# An Antibody Fv on a Calcium-Binding Protein: Reading the Interface Residue by Residue

## The target and its site

The target was a calcium-binding protein, possibly a single domain of it, and the binder was an antibody Fv with a heavy and a light chain. Residues are numbered sequentially along each chain shown, not by an antibody scheme.

Target sequence: MAKSPQNKEAEYEKMLEEATVDCYGEEEEFLGVLCALEDNLKFPFDAIVLVRPVKIVGVDAKKSSLRAGIVMKARIDGCAKEQSAAVFMVDVADKGSENEKWLEWAKWWGRR

Starting binder, heavy chain then light chain: VH: QVQLQQSGAELVRPGTSVKISCKASGYTSTDYVSGWVKQRPGHGLEWIGDIVSVSGATNYNEKFKGKATLTADTSSSTAYMQLSSLTSEDSAVYFCATLNDFELYWGQGTTLTVSS VL: DIQMTQSSSSFSVSLGDRTTITCKASEDIGNRLAWFQQKPGNAPRLLISGASNLYTGVPSRFSGSGSGKDYTLSITSLQTEDVATYYCQQYYQTSGTFGGGTKLEIK

Predicted structure:
Amino acid sequence: MAKSPQNKEAEYEKMLEEATVDCYGEEEEFLGVLCALEDNLKFPFDAIVLVRPVKIVGVDAKKSSLRAGIVMKARIDGCAKEQSAAVFMVDVADKGSENEKWLEWAKWWGRR
Amino acid sequence: QVQLQQSGAELVRPGTSVKISCKASGYTSTDYVSGWVKQRPGHGLEWIGDIVSVSGATNYNEKFKGKATLTADTSSSTAYMQLSSLTSEDSAVYFCATLNDFELYWGQGTTLTVSS
Amino acid sequence: DIQMTQSSSSFSVSLGDRTTITCKASEDIGNRLAWFQQKPGNAPRLLISGASNLYTGVPSRFSGSGSGKDYTLSITSLQTEDVATYYCQQYYQTSGTFGGGTKLEIK
């Protein structure tokens, strides 16, 4: 095992506490998480989705919801249309980056 | 709603070429990614490559470079895979798939038999 | 290319049982792993991406786990429609290598 899951869990819980200060209920918590992602991710960044290199260019706040989960905006080289990708499908290319930390945090939160 | 219809089964001789088609319907945009997978009887799946429909940009598994050529015709919403210099090892079922907003849809498969 | 090994090619299971299928990568793939289900005569069906993330519409009796090189697919309370062959795929490299498949059969 490369990393301790309990240490990562504790860090993620702290990040969640900070993102959801003064949030009450699931809907406010979701919005807090979404805002934390928008504030802390540095767009654009390179990622892989289903073996396809993409650039992640934003959070898709309109398509993100409690039922749908967190949805990201992605560009595939050669496509004119921005694509929508569920956060679970997005693998950040720059391993160890702050972007990876925040995206993995979002995935951890969505699994809860 | 979204459907992929592949061309019919092919029986061909070694050393020839074949072109398999994959027609998409039910999309509101021609801007999607089409991918291809090979499955030999008694074998697993092999990813061949993909193509962005509008730009024609391709990504190939290195194993299939020189064997497979991917093209797309946005006016007919059809992706194509040409397989060249056919041998018995090319006998397989070939599946197309499309990815739009990372929703994955599959064709029904095309059986290719290369026989002397 | 990264090789994906599914050590069991087939095994028999009883309805209602819990079943696990394993997949080993030749190098660390950082949870960039998908699981597919395929029934005879049909195209593959995506079950899980990112090692553990259930794809839309897939029953919750499916789950995935693992990290590094070692990954598992779990099916709790096996049902008749779960009889199929299961493939893992790495998407860490653009080669997109699949495992050899594991066929589940009913006892």

The site combined strands (Ile48, Val49, Arg52 to Val54, Ala74, Gln83 to Ala85), loops (including Leu50, Val51, Ile76 to Cys79, Lys81, Asp91 to Lys95) and helix residues Phe88, Met89, Lys107 and Arg111. It was largely greasy, with charges at Arg52, Lys81, Asp91 and Lys95. In the starting design, heavy-chain Phe102 filled the greasy center, heavy-chain Asp50 formed a salt bridge with target Arg52, and the light chain covered the side near Phe88 and Asp91.

Structures and binding outcomes alike were computed from predicted interfaces; nothing here has been measured in a laboratory.

## The light-chain side: CDR-L1 and CDR-L3

The first mutant carried light-chain Arg32Met/Thr94Leu. Arg32 had paired with target Asp91 and bonded to the backbone of Val92, but its positive charge also sat close to target Lys95. Thr94 had no lasting contact. Computed binding went up by a large margin, and both swaps were carried into the reference. Met32 packed against Ile48 and Asp91, while Leu94 only grazed Val51 and Pro53. Relief from the like charge at Lys95 may have helped, though the two swaps cannot be separated.

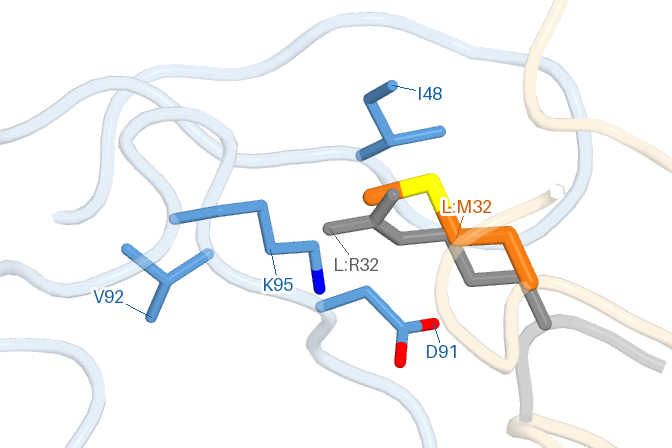
Light-chain Arg32Met near target Ile48, Asp91, Val92 and Lys95, with the old side chain in gray, the new one in orange and target residues in blue. These views use one predicted model apiece and draw its polar contacts as dashes; the description keeps to bonds found in a majority of the models.

The next mutant combined heavy-chain Val33Ile with light-chain Tyr91Leu/Leu94Val. Val33 lightly touched target Arg52 and Ile76. Tyr91 packed on Ile48, Leu50, Val51 and Asp91 and hydrogen-bonded to Asp91; Leu94 made its slight contacts with Val51 and Pro53. Computed binding fell steeply, and the reference stood. The modelled complex was too uncertain to describe new contacts. Leucine cannot supply tyrosine's ring or hydroxyl, a plausible part of the loss, but three swaps were made at once.

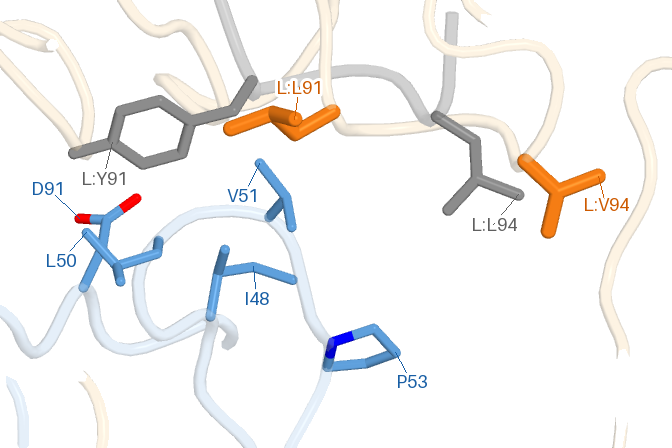
Light-chain Tyr91Leu/Leu94Val near target Ile48, Leu50, Val51, Pro53 and Asp91.

## CDR-H1 over the Cys79 to Gln83 stretch

Heavy-chain Asp31Glu was tried alone. Asp31 packed on target Cys79 and Lys81, its side chain bonded to the backbone of Ala80 and Lys81, and its own backbone bonded to Gln83. Computed binding went up clearly, and Glu31 joined the reference. It kept every one of those contacts, so they do not explain the gain. Small shifts appeared elsewhere, including new packing of heavy-chain Leu104 on target Leu50.

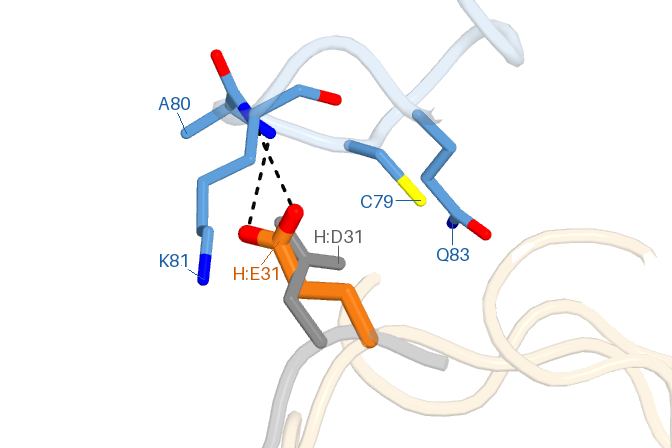
Heavy-chain Asp31Glu near target Cys79, Ala80, Lys81 and Gln83.

Heavy-chain Val33Asp followed, at a position where valine packed on target Arg52 and Ile76. The swap placed an acid beside a basic residue. Even so, computed binding dropped heavily, and Val33 was kept. Asp33 did form a salt bridge with Arg52, but that target residue already had heavy-chain Asp50 as a partner. A second acid beside greasy Ile76 probably cost more than it returned. Nearby, Glu31 also lost its packing on Lys81 and its backbone bond to Gln83.

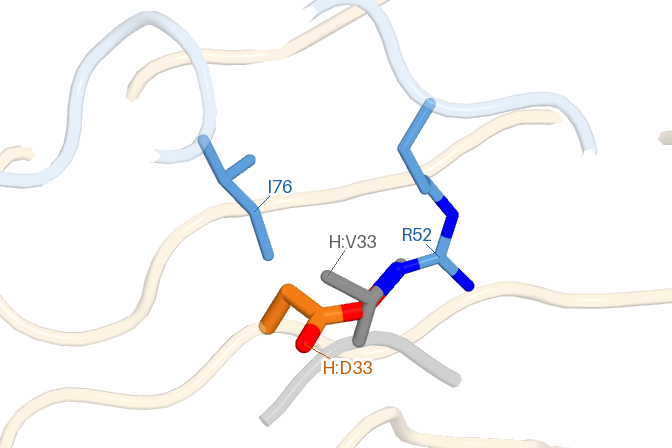
Heavy-chain Val33Asp near target Arg52 and Ile76.

## CDR-H3 in the greasy center

One mutant joined heavy-chain Phe102Leu to light-chain Met32Arg/Asn53Arg. Phe102 packed on target Val49, Val54, Ala74, Ile76, Gln83 and Ala85. Met32 lay on Ile48, Asp91 and Lys95, and Asn53 packed on Phe88, bonded to its backbone and bonded to Arg111. The result was a large decrease in computed binding, leaving the reference unchanged. No dependable placement emerged for the new side chains. Two added arginines near target Lys95 and Arg111 suggest charge repulsion, and leucine offers less surface than phenylalanine; the shares are unknown.

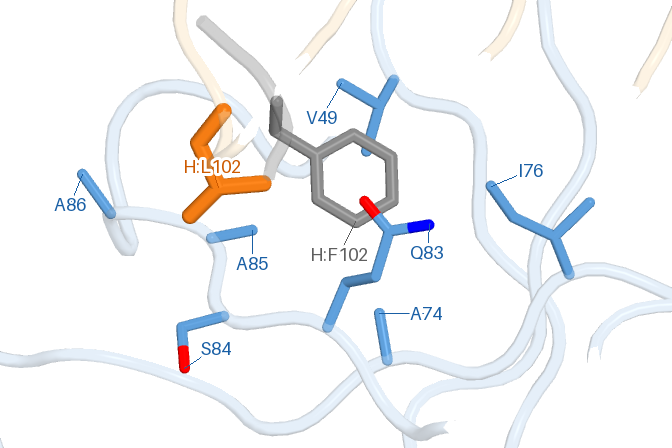
Heavy-chain Phe102Leu laid onto the earlier design's pose, near target Val49, Ala74, Ile76, Gln83, Ser84, Ala85 and Ala86.

Phe102Leu returned in another setting, with Val54Met/Asn100Thr, all in the heavy chain. Val54 packed on target Cys79, Asn100 brushed Gln83, and Phe102 held the same broad greasy contact as before. Again computed binding went far down, and none of the three was adopted. Leu102 now packed on Val71 and Ala86 instead, Met54 merely skimmed Lys81, and Thr100 touched nothing consistently. Glu31 also lost its contacts with Cys79 and the backbones of Ala80 and Lys81. The smaller side chain may have failed to hold the center, but this mutant cannot isolate it.

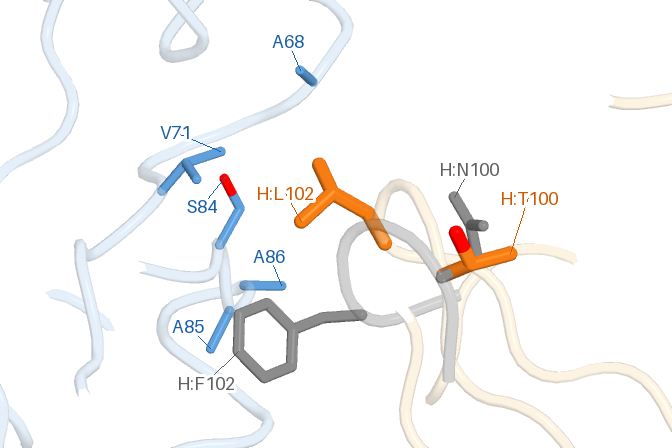
Heavy-chain Phe102Leu/Asn100Thr, with the old binder laid onto the new pose, near target Ala68, Val71, Ser84, Ala85 and Ala86.

Heavy-chain Leu99Phe tested a larger greasy residue by itself. Leu99 made only light contact with target Val49, Leu50 and Arg52. Computed binding went down, though less drastically than for the preceding mutant, and Leu99 remained. Phe99 packed on Leu50, yet heavy-chain Leu104 lost its own packing there and Val54 came away from Cys79. The bigger ring probably displaced neighbors rather than adding to them.

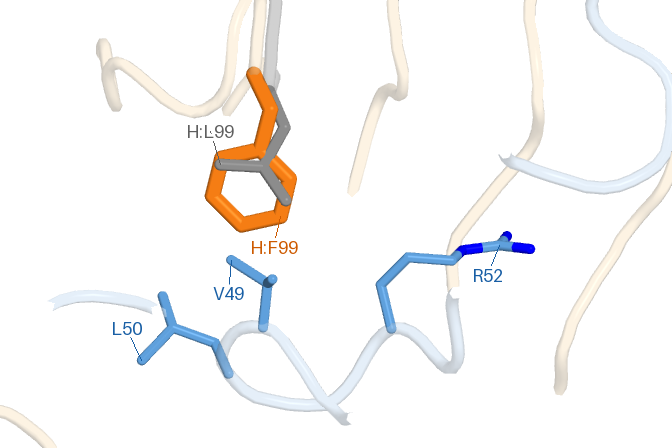
Heavy-chain Leu99Phe near target Val49, Leu50 and Arg52.

## CDR-H2 and the light-chain loops

Heavy-chain Val52Ile was paired with light-chain Tyr55Trp. Val52 packed on target Ile76, and Tyr55 on Met89. Computed binding fell by a wide margin, so neither swap entered the reference. Ile52 actually touched more of the target: Arg52, Ile76, Gly78 and Cys79. Trp55 stayed on Met89. Meanwhile heavy-chain Val54 and Ser55 lost their packing on Cys79 and Gly78, and light-chain Met32 left Lys95. Added bulk may have disturbed these neighbors, but which swap mattered more is unclear.

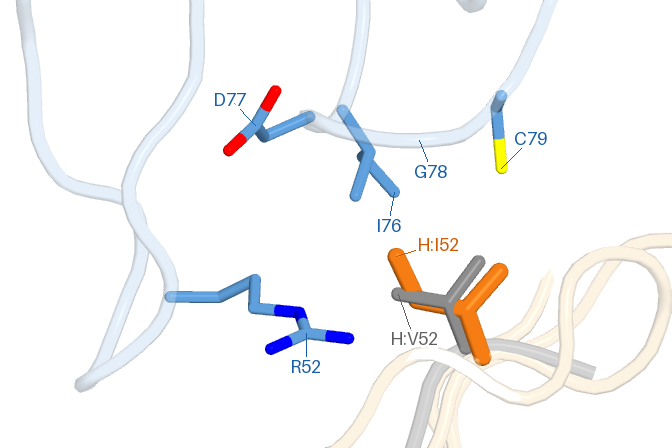
Heavy-chain Val52Ile near target Arg52, Ile76, Asp77, Gly78 and Cys79.

Next came heavy-chain Asp50Ser with light-chain Gly30Arg. Asp50 held the salt bridge to target Arg52, and the backbone of Gly30 bonded to Lys95. The pair brought a severe loss of computed binding, and the reference kept both original residues. The new contacts could not be modelled with any certainty. Serine has no charge to offer Arg52, and arginine brings a positive charge toward Lys95; either could have contributed.

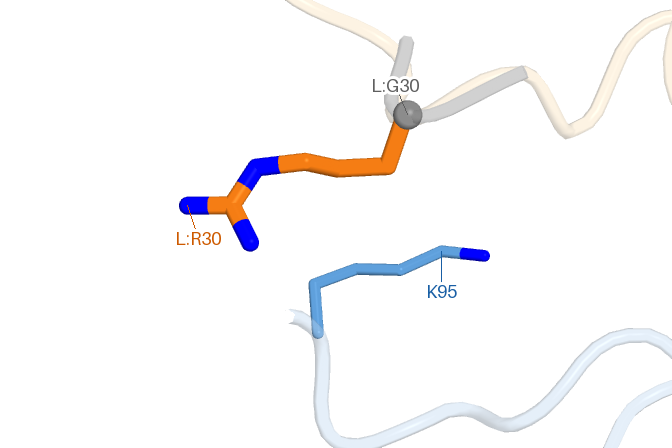
Light-chain Gly30Arg near target Lys95.

Three swaps then arrived together: heavy-chain Ser55Leu and light-chain Gly50Asp/Leu94Phe. Ser55 packed on target Gly78, Gly50 skirted Asp91, and Leu94 just reached Val51. Computed binding sank far below the reference, which was retained. The interface was not resolved well enough to assign contacts. An aspartate close to target Asp91 would be expected to repel it, though the two larger greasy side chains may also have mattered.

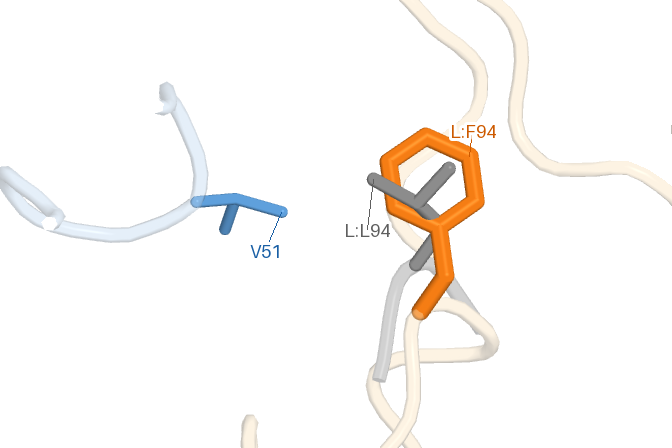
Light-chain Leu94Phe laid onto the earlier design's pose, near target Val51.

Light-chain Asn31Val was a single swap at a residue that made only marginal contact with target Asp91. Despite that, computed binding declined greatly, and Asn31 stayed. Val31 brushed Lys95 instead, and neighboring Met32 lost its packing on that lysine. Exchanging a polar side chain for a greasy one between charged residues may be unfavorable, but these few contacts do not account for so large a drop.

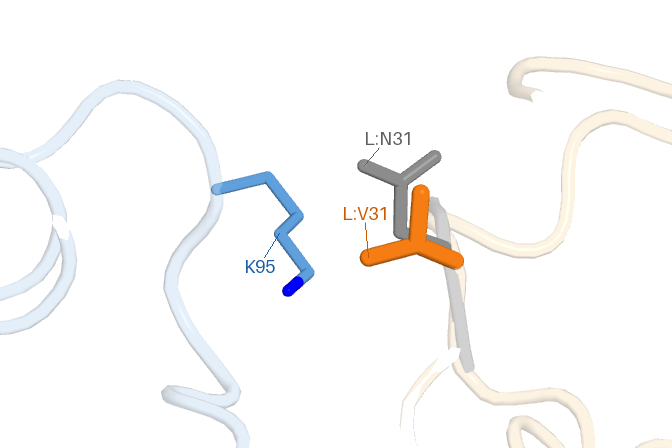
Light-chain Asn31Val near target Lys95.

Heavy-chain Ser55Tyr put a large aromatic residue where serine had packed on target Gly78. Computed binding went down, a plain loss rather than a collapse, and serine was retained. Tyr55 packed on both Gly78 and Cys79. In exchange, Glu31 lost its bond to the backbone of Ala80 and Val54 its packing on Cys79. The bulk of tyrosine probably crowded this small spot.

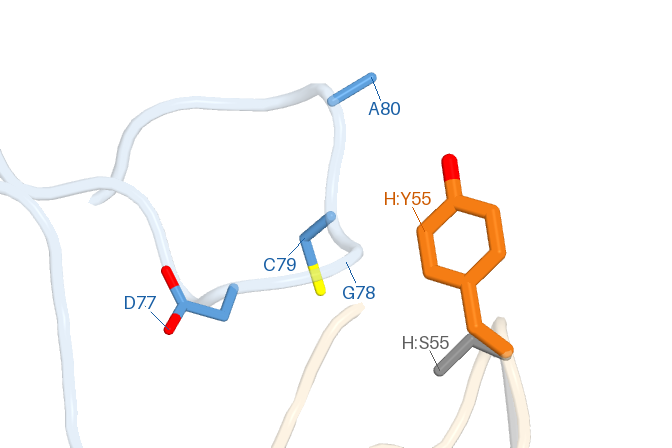
Heavy-chain Ser55Tyr near target Asp77, Gly78, Cys79 and Ala80.

## The heavy-chain loops around Cys79 and Arg52

Heavy-chain Glu31Leu was combined with light-chain Tyr91Leu. Glu31 packed on target Cys79 and Lys81 and bonded to the stretch from Ala80 to Gln83. Tyr91 packed on Ile48, Leu50, Val51 and Asp91, with a hydrogen bond to Asp91. Computed binding went sharply down, and the reference was unaltered. New contacts remained undefined. The loss of polar groups at both positions is a likely factor, without showing which one dominated.

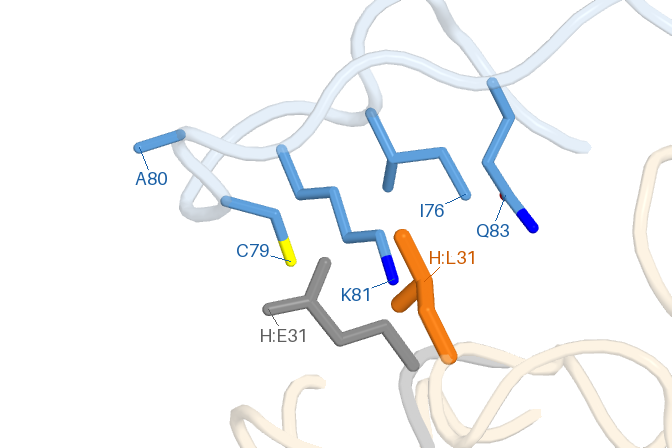
Heavy-chain Glu31Leu near target Ile76, Cys79, Ala80, Lys81 and Gln83.

Another mutant changed three heavy-chain residues: Glu31Val/Val54Lys/Asn59Gln. Glu31 had the contacts just described, Val54 packed on target Cys79, and Asn59 lightly met Arg52 and Pro53. Computed binding rose clearly, and all three swaps went into the reference. Val31 gave up the side-chain bonds but packed on Cys79, Lys81 and Gln83, and its backbone still bonded to Gln83. Lys54 only touched Cys79 in passing. Gln59 bonded to the backbone of Val51 and packed on Arg52, so its longer polar side chain may have helped; the gain belongs to the set.

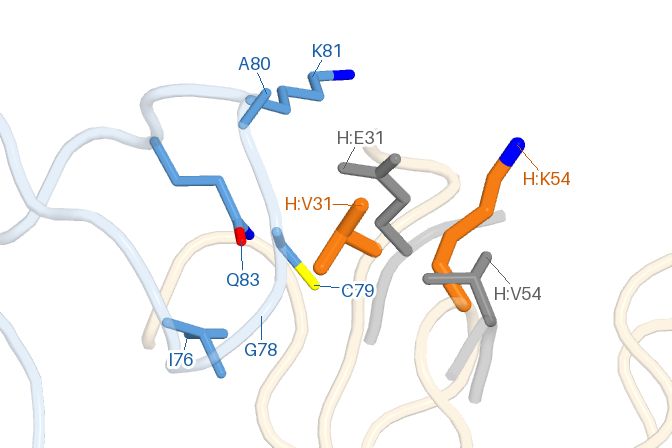
Heavy-chain Glu31Val/Val54Lys near target Ile76, Gly78, Cys79, Ala80, Lys81 and Gln83.

The same region was changed again with heavy-chain Val31Leu/Val52Ile/Gln59Tyr. Val31 and Gln59 had the contacts they had just gained, and Val52 packed on target Ile76. Computed binding plunged, and the three residues reverted to the reference. Their replacements had no reliable modelled position. All three were bulkier, so crowding is a reasonable suspicion, and Tyr59 also gave up glutamine's amide.

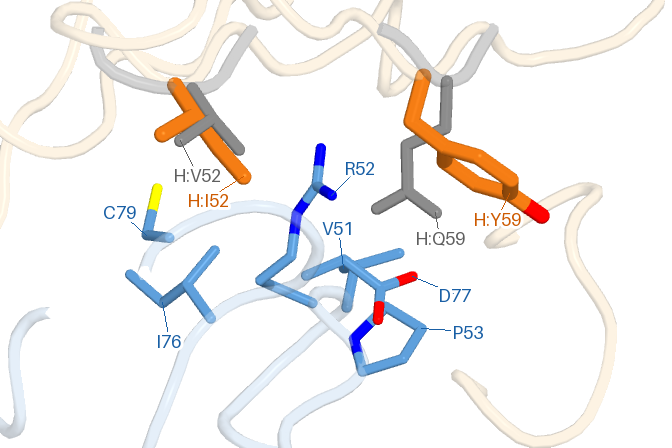
Heavy-chain Gln59Tyr/Val52Ile laid onto the earlier design's pose, near target Val51, Arg52, Pro53, Ile76, Asp77 and Cys79.

Heavy-chain Ile51Asp/Ala57Trp altered two residues that each made slight contact with target Arg52. Computed binding suffered a large fall, and neither swap was kept. Where the new side chains would lie remained unsettled. A charge replacing a greasy residue and a very large ring replacing a methyl group are both drastic changes, and the pair does not tell them apart.

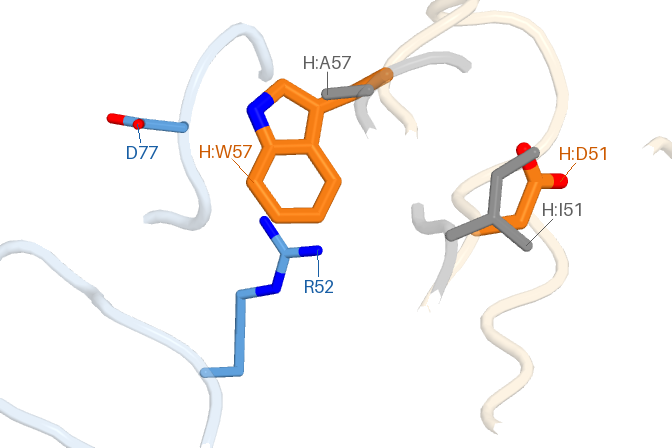
Heavy-chain Ala57Trp/Ile51Asp laid onto the earlier design's pose, near target Arg52 and Asp77.

Heavy-chain Asp50Val isolated the position that formed the salt bridge with target Arg52. Computed binding dropped profoundly, and Asp50 was kept. The new contacts could not be trusted, but the likely reason is simple: valine cannot replace the negative charge facing Arg52.

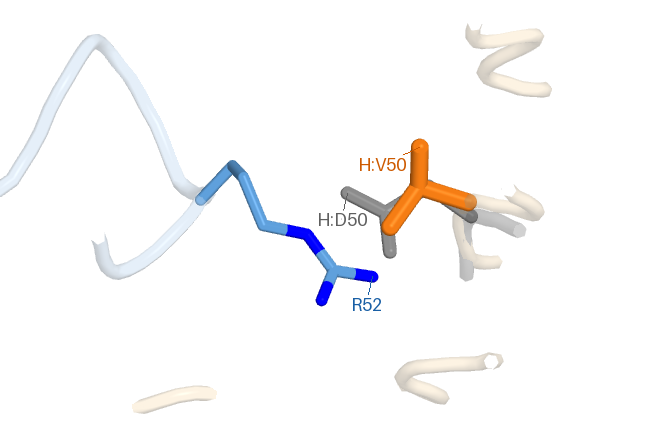
Heavy-chain Asp50Val laid onto the earlier design's pose, near target Arg52.

Heavy-chain Gln59Glu was joined by light-chain Asn53Leu/Tyr91Phe. Gln59 bonded to the backbone of target Val51 and packed on Arg52. Asn53 bonded to the Phe88 backbone and to Arg111, and Tyr91 combined its packing with a bond to Asp91. Computed binding was much reduced, and the reference held. No firm contacts could be read from the model. Leu53 and Phe91 both lack the polar groups they replaced, a probable contribution that the combination leaves unproven.

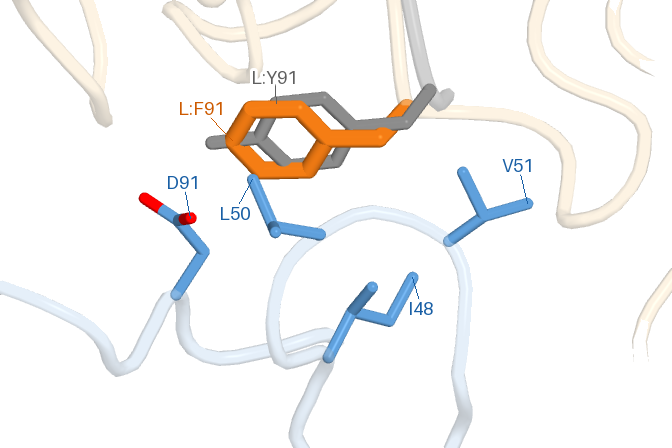
Light-chain Tyr91Phe laid onto the earlier design's pose, near target Ile48, Leu50, Val51 and Asp91.

## The final design

The best design was the last reference. It differed from the start by heavy-chain Asp31Val/Val54Lys/Asn59Gln and light-chain Arg32Met/Thr94Leu, and its computed binding was far above the starting design's.

Final binder, heavy chain then light chain: VH: QVQLQQSGAELVRPGTSVKISCKASGYTSTVYVSGWVKQRPGHGLEWIGDIVSKSGATQYNEKFKGKATLTADTSSSTAYMQLSSLTSEDSAVYFCATLNDFELYWGQGTTLTVSS VL: DIQMTQSSSSFSVSLGDRTTITCKASEDIGNMLAWFQQKPGNAPRLLISGASNLYTGVPSRFSGSGSGKDYTLSITSLQTEDVATYYCQQYYQLSGTFGGGTKLEIK

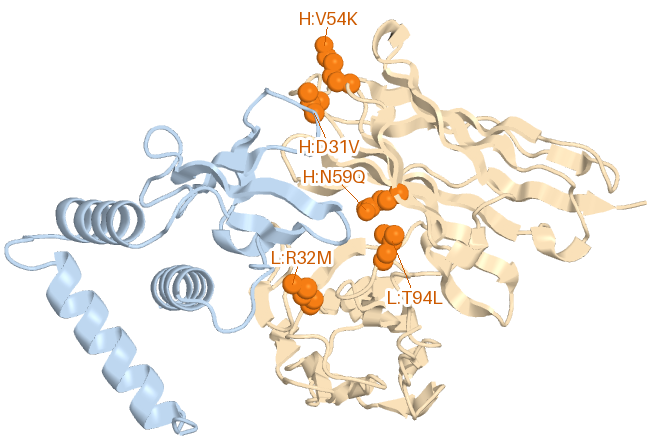
The whole final complex, with the target in pale blue, the binder in pale orange and the side chains that differ from the start as orange spheres.

## What this target favors in a binder

The predictions favor an acid at heavy-chain position 50, facing target Arg52: valine alone was severely unfavorable there, and serine failed in a pair. They also favor a small greasy residue at heavy-chain 33, since a second acid was costly even with a salt bridge.

In the center, heavy-chain Phe102 carried the broadest greasy contact, and both combinations with leucine there fared badly. Leu99 was better left unenlarged. Along Gly78 and Cys79, compact residues suited heavy-chain 52 and 55; tyrosine at 55 was unfavorable by itself, while isoleucine at 52 was seen only in losing combinations. Heavy-chain 31 accepted aspartate, glutamate and valine, but leucine appeared only in mutants that lost. Glutamine at 59 came in with a winning set, and tyrosine and glutamate there with losing ones.

On the light chain, the predictions favor Asn31, and they lean toward uncharged Met32 near target Lys95. Tyr91, both aromatic and polar, and Asn53, bonded near Phe88 and Arg111, also look valuable, though their replacements were never tested alone. What to avoid is extra positive charge near Lys95 and Arg111, extra negative charge near Asp91, and bulk added where the fit is already close. The first two warnings rest on combined swaps and remain tentative.